A UrcA family protein presents an awkward surface to an antibody: a largely helical site where a few nonpolar side chains lie among many charged and polar ones. A binder must cover the nonpolar patches while compensating the polar groups for the water it displaces.

The target sequence is: MLVAAAVATSAVETWTAGDDGLTQRFAEDLRLATAAMTGPPLRATIAQIEPTSGGKWITTVTFRRAGRDIYVARCTRKERDLPQCAQRAAAAAERLLRKVR

The starting antibody Fv is: VH: DVQLQESGPSLVKPSQTLSLTCSVTGDSISFGGWSWIRKFPGNRLEYMGFVYYNNVTIYNPSLKSRISITRDTSKNQYYLDLNSVTTEDTATYYCANYVMEYWGQGTLVTVSA VL: DIVLTQSPATLSVTPGNSVSLSCRASQSVGGLLHWYQQKSHESPRLLIKYASQKTSGIPSRFSGSGSGTDFTLSINSVETEDFGMYFCQQGTLLSSTFGGGTKLEIK

In silico complex, binder last:
Amino acid sequence: MLVAAAVATSAVETWTAGDDGLTQRFAEDLRLATAAMTGPPLRATIAQIEPTSGGKWITTVTFRRAGRDIYVARCTRKERDLPQCAQRAAAAAERLLRKVR
Amino acid sequence: DVQLQESGPSLVKPSQTLSLTCSVTGDSISFGGWSWIRKFPGNRLEYMGFVYYNNVTIYNPSLKSRISITRDTSKNQYYLDLNSVTTEDTATYYCANYVMEYWGQGTLVTVSA
Amino acid sequence: DIVLTQSPATLSVTPGNSVSLSCRASQSVGGLLHWYQQKSHESPRLLIKYASQKTSGIPSRFSGSGSGTDFTLSINSVETEDFGMYFCQQGTLLSSTFGGGTKLEIK
């Protein structure tokens, strides 16, 4: 019963500022990476993913609690490695949730 | 370069569990997500589900009582278990990464008495 | 579940002519729609991701368009190596699905 619901009930609420497919995909990666996290609500806002001149992409995730920005996770990788950026952002979210405890 | 390779039995009897292995080289399954897909006779594709690096799984609802996808990061392998198979589970089984840019070659599994 | 309906089921074309393949979703998938080619005895090959983004090594004659529920794969000036099956796939997390496919064959 709980397997399908785990993605929908995370402490981390993920939002995007970009509507392109790559940013939407990254948001899904972050939702998966944070799906099991519990604690006080934490909002993650993903900026539209930006290319660099060197063939890599920049991800920017702003974590907010109680209306205040408390951390920015930034990561630069080739497109195929953007899931590593989602994993790093999720690790940051986990640390932020632990600090409240 | 990322490569995926399915392995396992080609013949399984009805009511048994179908168990397959996907061996991954050129990438680590400690990142991202890893999928199973099957193709039935008649060219119909079915997404079966995936496992993510943090062990979160998402399964096709039509399979959810019968399917398990697990992984062993020390071997860089992930697995499909499909319980209580019938002849309707005869298909070519593929592993693929989550974005399905890299696919294994596929393995035909026949379910027959 | 999101149902993807591909049309036509079979499309016969003389090489050199252009074609469009349709994929329609039962509800919006945003930009998370992908196109695959599968030839006999081969694994599927990702052609177009995120509705319109070509993958590396895909000939320029392929293009994708659409958003939401209506998507199109276009092949300008079909070549003989293009014949085979084409599938769309929606990539949302909770219920990824494939369309039924369009067979592209020589006229």

Residues are numbered sequentially along each chain, not by an antibody scheme. All complexes described here are computer models, so every binding outcome is predicted rather than measured.

At the outset, the heavy chain meets target Arg25, Asp29, Leu32, Ala33, Gln84 and Gln87, while the light chain lies along the stretch from target Gly21 to Leu32 and reaches Glu79. Each variant is built on the running best, initially the starting design, and compared with it.

## Variant 1

Heavy-chain Phe31 to Pro replaces a ring that rests against target Gln84 and Gln87. The replacement is predicted to be tolerated, without benefit, and is not kept. Proline only grazes the glutamines, and heavy-chain Tyr52 loses a hydrogen bond to target Asp29, suggesting that these contacts contribute little.

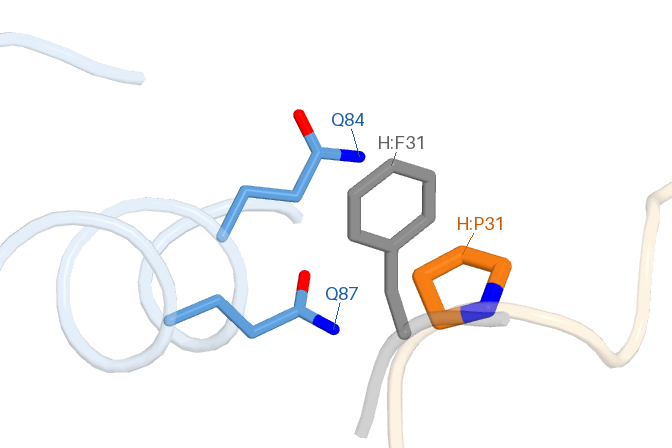
Heavy-chain Phe31 to Pro beside target Gln84 and Gln87, with the old side chain gray, the new one orange and target residues blue. Each close-up shows one of several predicted models, with close polar atoms joined by dashes; the text goes by what most predictions agree on, which may be fewer bonds.

## Variant 2

Heavy-chain Tyr52 to Leu alters a residue that hydrogen-bonds to target Asp29 and lies against Asp29, Leu32 and Ala33. This is predicted to be severely damaging. No reliable complex emerges, but leucine may lack the reach and flat face needed to cover this helix.

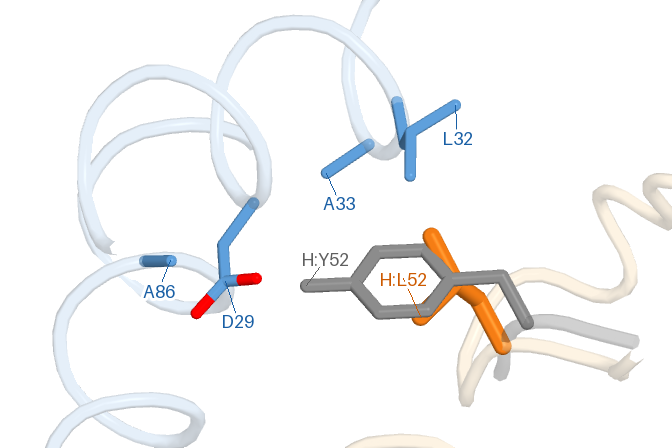
Heavy-chain Tyr52 to Leu near target Asp29, Leu32 and Ala33.

## Variant 3

Three light-chain replacements come together: Gly31 to Asn, Leu32 to His and Thr92 to Asn. The glycine backbone hydrogen-bonds to target Gln24, the leucine contacts Gln24 and Arg25, and the threonine brushes Glu28. The combination is predicted to be very harmful. Its placement on the target is uncertain, and no single replacement can be blamed.

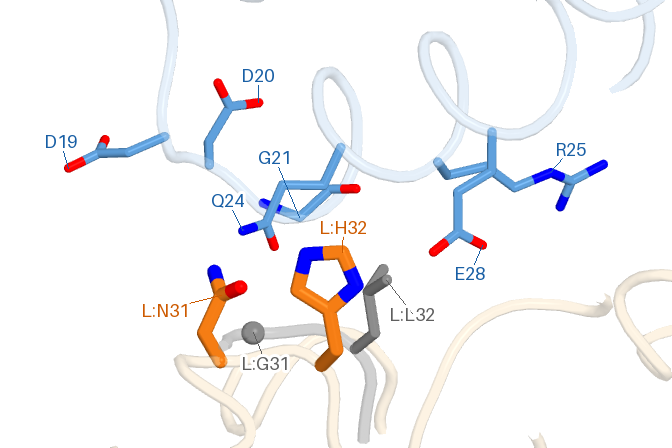
Light-chain Leu32 to His and Gly31 to Asn, overlaid on the earlier design's pose, near target Gly21, Gln24, Arg25 and Glu28.

## Variant 4

Heavy-chain Asn54 to Arg exchanges an amide that hydrogen-bonds to the backbone of target Leu32 and Ala33. The predicted effect is severely damaging. Modelling yields no dependable arrangement, though a long, charged side chain probably cannot reproduce these close backbone contacts.

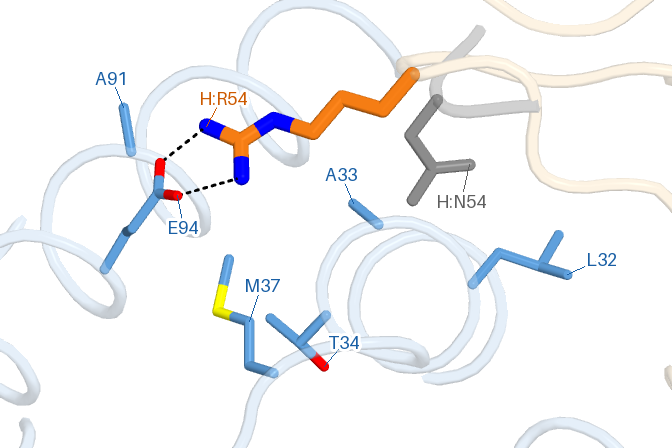
Heavy-chain Asn54 to Arg near target Leu32, Ala33, Thr34 and Glu94.

## Variant 5

Heavy-chain Gly32 to Ile adds a side chain where the binder scarcely reaches target Pro83. It is predicted to be advantageous, and the variant becomes the running best.

Isoleucine settles against Pro83, and heavy-chain Tyr98 gains a hydrogen bond to target Asp29 while giving up its packing against Arg25. Heavy-chain Phe31 no longer rests on target Gln84, and heavy-chain Tyr52 loses a hydrogen bond to Asp29. Covering the nonpolar proline ring, together with the new bond, plausibly outweighs these losses.

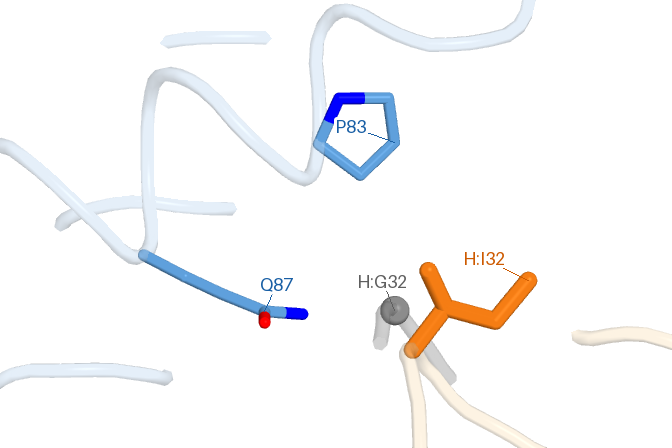
Heavy-chain Gly32 to Ile beside target Pro83 and Gln87.

## Variant 6

Heavy-chain Asn54 to Ser and Thr57 to Ile accompany light-chain Tyr50 to Asn. The asparagine bonds to the target backbone, the threonine has no stable contact, and the tyrosine covers target Gly21, Leu22 and Arg25. Together they are predicted to be very harmful. No convincing complex results, perhaps because two contacting side chains are shortened at once.

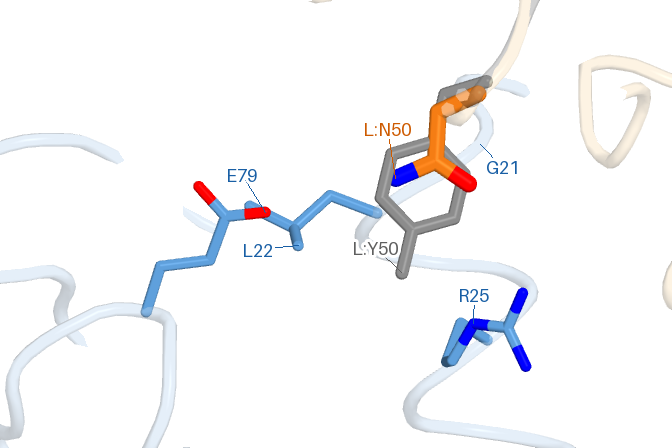
Light-chain Tyr50 to Asn near target Gly21, Leu22, Arg25 and Glu79.

## Variant 7

Heavy-chain Phe31 to Leu and Thr57 to Trp join light-chain Leu32 to Trp. In the running best, the phenylalanine skims target Gln87, the threonine has no regular partner, and the leucine sits against Gly21, Gln24 and Arg25. This set is predicted to be damaging.

The backbones of heavy-chain Leu31 and light-chain Trp32 hydrogen-bond to target Gln87 and Gln24, respectively, and that tryptophan extends to Glu28. Target Arg25 gains a hydrogen bond with light-chain Tyr50 but loses one with the light-chain Gly91 backbone. That loss may matter, although the contacts do not clearly explain the decline.

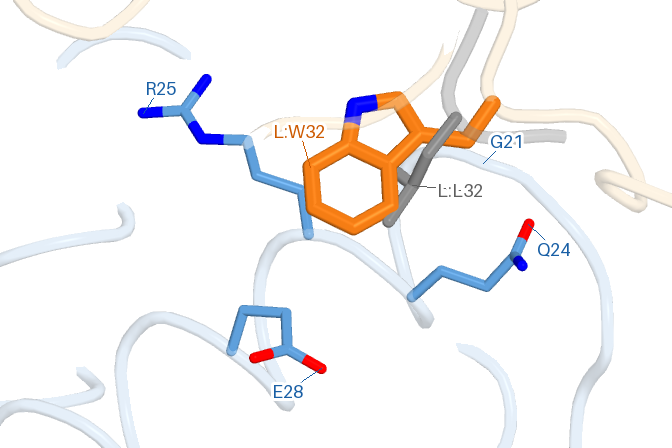
Light-chain Leu32 to Trp among target Gly21, Gln24, Arg25 and Glu28.

## Variant 8

Heavy-chain Tyr53 to Lys is combined with light-chain Leu32 to Val and Leu94 to Lys. The tyrosine spans target Ala33 and Gln87, the first leucine covers Gly21, Gln24 and Arg25, and the second lightly touches target Glu28 and Leu32. The result is predicted to be severely damaging. Without a trustworthy structure, lost packing and the cost of burying lysines remain only possible explanations.

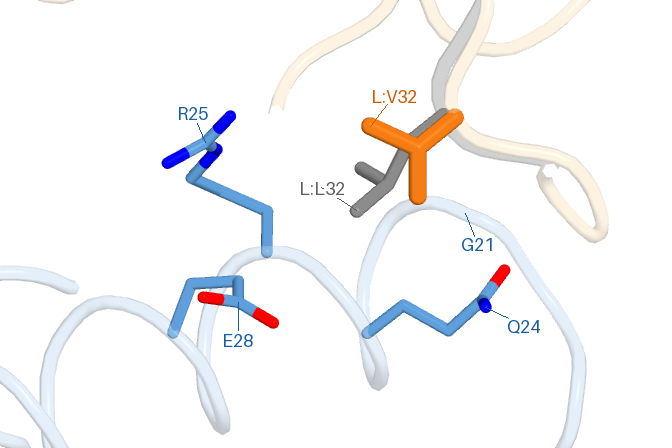
Light-chain Leu32 to Val, overlaid on the earlier design's pose, near target Gly21, Gln24, Arg25 and Glu28.

## Variant 9

Heavy-chain Ile58 to Val trims a side chain touching target Val3 and Leu32. Predicted to be harmless but no better, it is not carried forward. Valine keeps only a glancing contact with target Leu32. Possibly in compensation, heavy-chain Tyr52 regains a hydrogen bond to target Asp29 and light-chain Leu93 leans against Glu28.

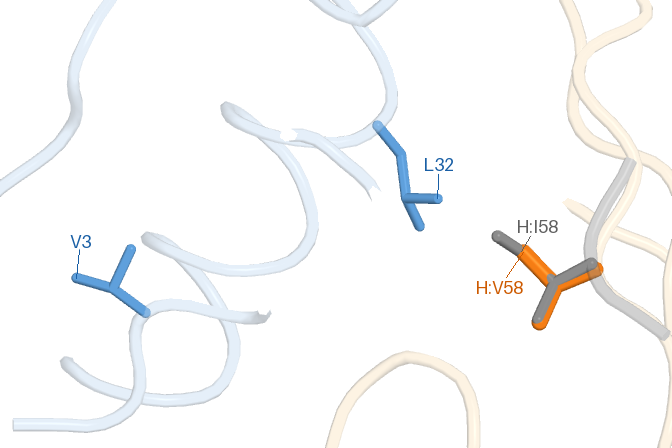
Heavy-chain Ile58 to Val beside target Val3 and Leu32.

## Variant 10

Heavy-chain Asn54 to Pro changes the residue bonded to the backbone of target Leu32 and Ala33. The replacement is predicted to be very harmful. Proline makes no lasting contact, and heavy-chain Tyr53 and Val56 lose their packing against target Ala33 and Ala35, respectively. Proline cannot donate a hydrogen bond and may also distort the loop.

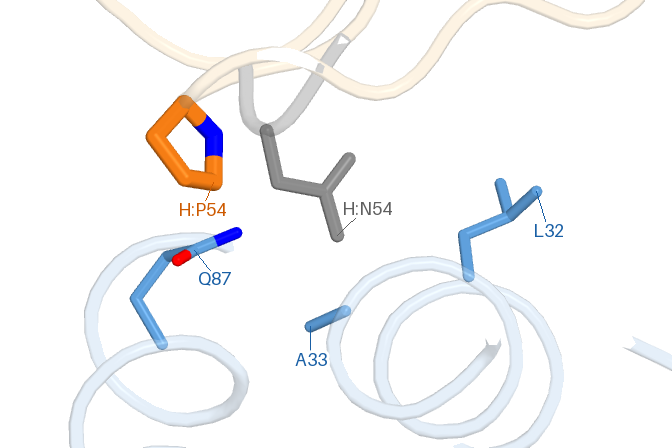
Heavy-chain Asn54 to Pro near target Leu32, Ala33 and Gln87.

## Variant 11

Heavy-chain Val56 to Glu comes with light-chain Gly31 to Trp and Gly91 to Asp. The valine contacts target Ala35, while the glycine backbones bond to Gln24 and Arg25, respectively. In combination, these are predicted to be harmful.

Both backbone bonds survive, tryptophan lies across target Asp19, Asp20 and Gly21, and aspartate forms a salt bridge with Arg25. However, glutamate only grazes the target, and light-chain Leu32 loses its packing against Gly21. Desolvating the new charges or straining the former glycine positions may cost more than the added contacts return.

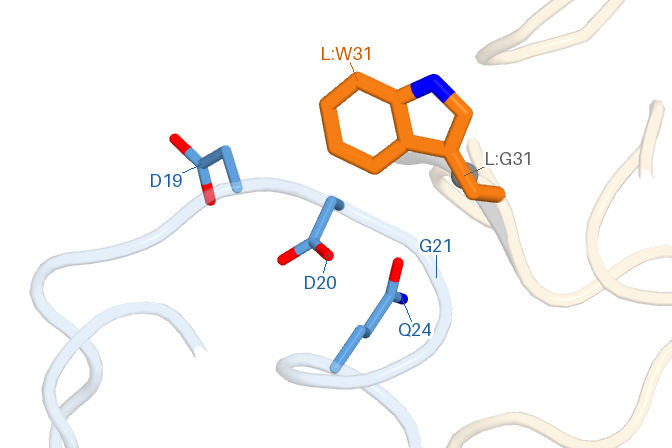
Light-chain Gly31 to Trp beside target Asp19, Asp20, Gly21 and Gln24.

## Variant 12

Heavy-chain Tyr59 to Phe, at a position without stable target contact, accompanies light-chain Leu32 to Tyr and Tyr50 to Ile. The original light-chain pair covers target Gly21, Leu22, Gln24 and Arg25. The variant is predicted to be severely damaging.

The new tyrosine touches and hydrogen-bonds to Gln24, while isoleucine retains only Gly21. Target Arg25 loses both packing partners and its bond to light-chain Gly91, which a new contact from heavy-chain Val99 apparently cannot offset.

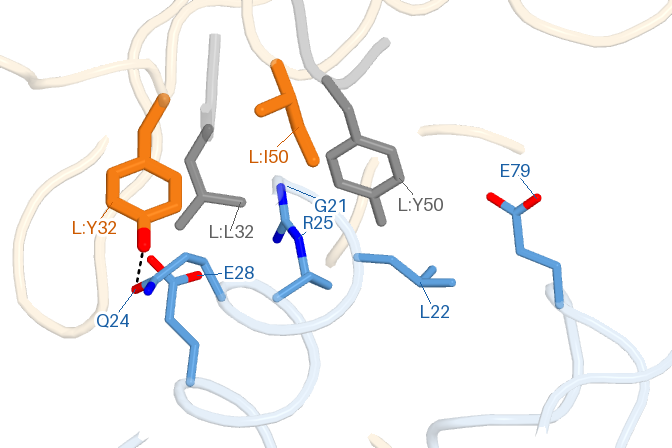
Light-chain Leu32 to Tyr and Tyr50 to Ile near target Gly21, Leu22, Gln24 and Arg25.

## Variant 13

Light-chain Gly91 to Tyr places a ring on a residue whose backbone hydrogen-bonds to target Arg25. Its predicted effect is harmful. Packing against Arg25 replaces the bond, and heavy-chain Val56 loses its contact with target Ala35. Alongside the aspartate variant, this suggests that the position accommodates side chains poorly.

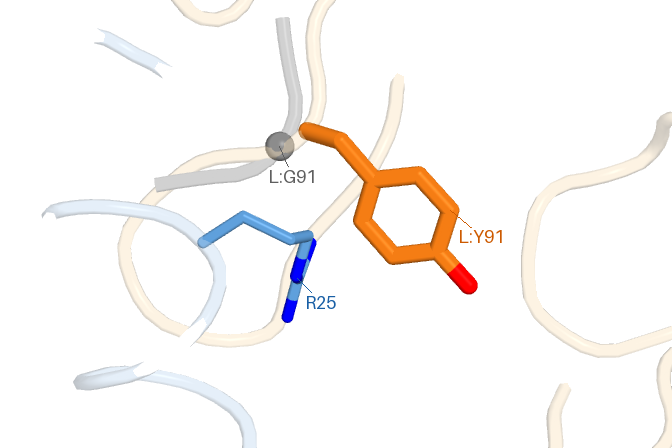
Light-chain Gly91 to Tyr beside target Arg25.

## Variant 14

Light-chain Leu32 to Thr changes only the side chain lying against target Gly21, Gln24 and Arg25. It is predicted to be very damaging. Threonine makes no persistent contact, probably being too short and polar to cover the aliphatic portions of those residues.

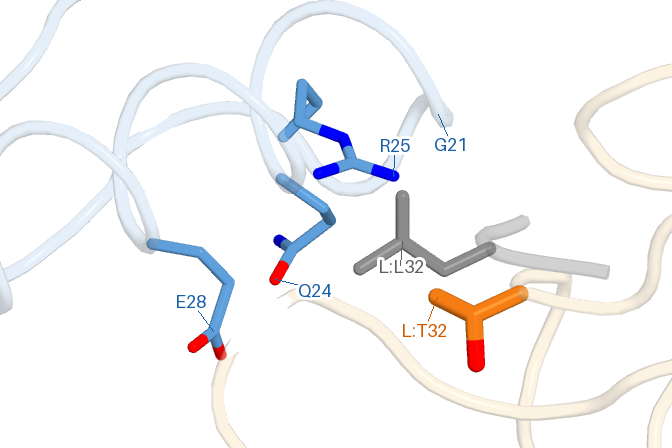
Light-chain Leu32 to Thr near target Gly21, Gln24, Arg25 and Glu28.

## Variant 15

Three heavy-chain replacements come together: Ile29 to Leu, Tyr52 to Phe and Met100 to Ser. Only the tyrosine consistently touches the target, at Leu32 and Ala33. The combination is predicted to be helpful, and all three enter the running best.

Phenylalanine preserves the ring's contacts, leucine brushes target Gln84, and serine has no stable partner. Heavy-chain Ile32 now also meets target Asp29 and Gln87, and heavy-chain Val99 meets Arg25, although heavy-chain Val56 loses Ala35. The loops may fit more closely, but the gain cannot be assigned to one replacement.

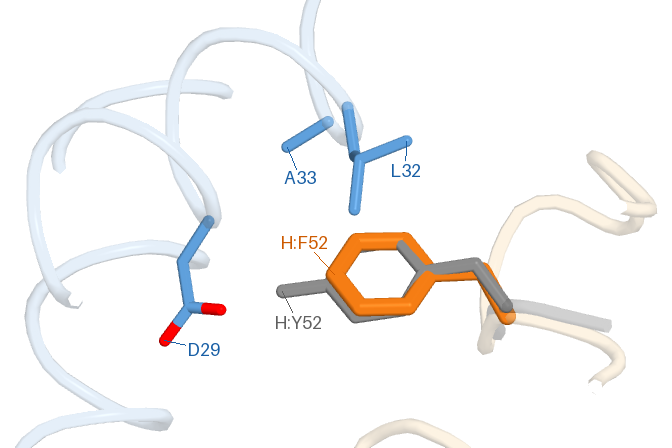
Heavy-chain Tyr52 to Phe beside target Asp29, Leu32 and Ala33.

## Variant 16

Heavy-chain Tyr98 to Trp enlarges a ring that both touches and hydrogen-bonds to target Asp29. This replacement is predicted to be very harmful. Tryptophan still bonds to Asp29, but its packing shifts to Pro83, and heavy-chain Val99 no longer rests against target Arg25. The bulkier ring may displace its loop.

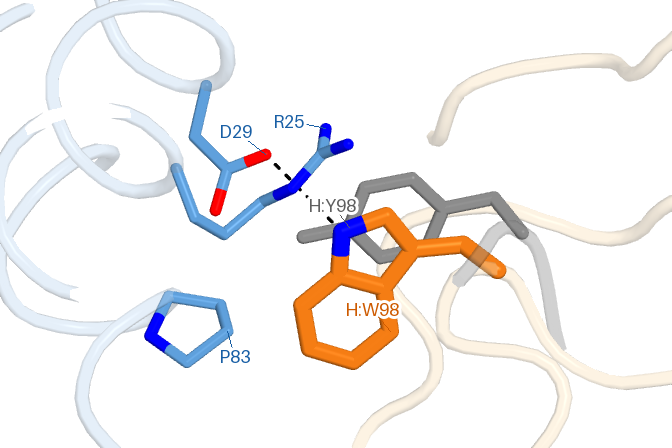
Heavy-chain Tyr98 to Trp among target Arg25, Asp29 and Pro83.

## Variant 17

Heavy-chain Ser30 to Arg lengthens a residue in faint contact with target Arg80, Asp81, Pro83 and Gln84. It is predicted to be tolerated, leaving the running best unchanged. Arginine forms a salt bridge with Asp81 but also lies against the positively charged Arg80, so attraction and repulsion may cancel.

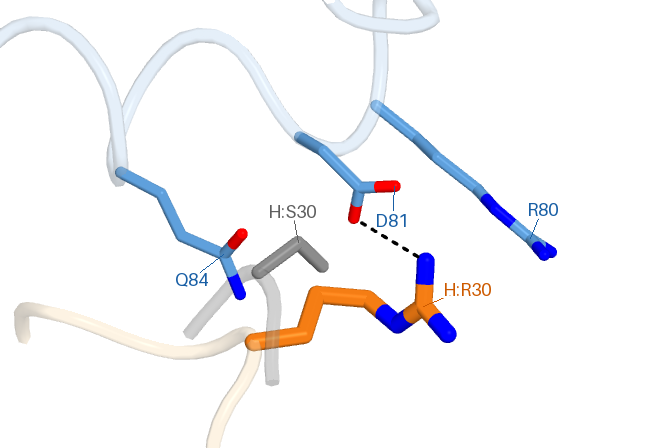
Heavy-chain Ser30 to Arg near target Arg80, Asp81 and Gln84.

## The final design and the target's preferences

The overall best is variant 15, carrying heavy-chain Ile29 to Leu, Gly32 to Ile, Tyr52 to Phe and Met100 to Ser. Together these are predicted to be highly advantageous relative to the start, and the interface is modelled with confidence.

Its sequence is: VH: DVQLQESGPSLVKPSQTLSLTCSVTGDSLSFIGWSWIRKFPGNRLEYMGFVFYNNVTIYNPSLKSRISITRDTSKNQYYLDLNSVTTEDTATYYCANYVSEYWGQGTLVTVSA VL: DIVLTQSPATLSVTPGNSVSLSCRASQSVGGLLHWYQQKSHESPRLLIKYASQKTSGIPSRFSGSGSGTDFTLSINSVETEDFGMYFCQQGTLLSSTFGGGTKLEIK

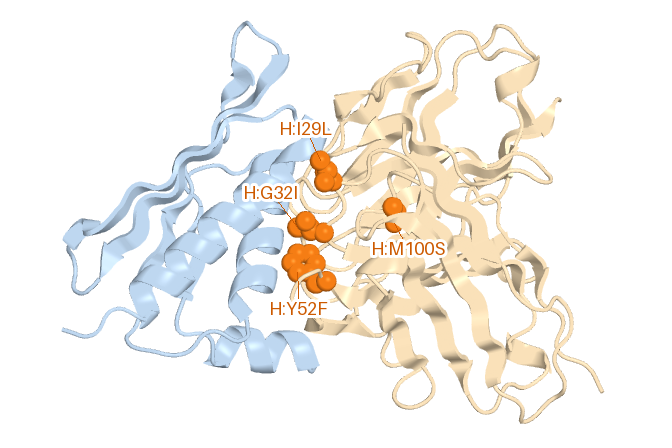
The final complex, with the target pale blue, the binder pale orange and side chains that differ from the start as orange spheres.

In the heavy chain, the predictions favor a nonpolar isoleucine at position 32, against target Pro83, and an aromatic ring at 52, over target Leu32 and Ala33, where the hydroxyl appears dispensable. They favor keeping heavy-chain Asn54 for its bonds to the target backbone and heavy-chain Tyr98 for its fit against Asp29. Heavy-chain Phe50 and Tyr53 add packing, although neither is tested alone.

In the light chain, they favor Leu32 against target Gly21, Gln24 and Arg25, and glycine at 91, whose backbone bonds to Arg25. Light-chain Gly31 and Tyr50 also seem worth keeping, on the weaker evidence of combined replacements. Light-chain Lys49 and Gln53, never varied, supply polar partners for target Glu79.

The predictions argue against leucine at heavy-chain 52, arginine or proline at heavy-chain 54, a short polar residue at light-chain 32, and extra bulk at heavy-chain 98 or light-chain 91. Neither variant with a new salt bridge improves predicted binding. Despite its many charges, this site appears to prefer well-fitted nonpolar packing around preserved hydrogen bonds.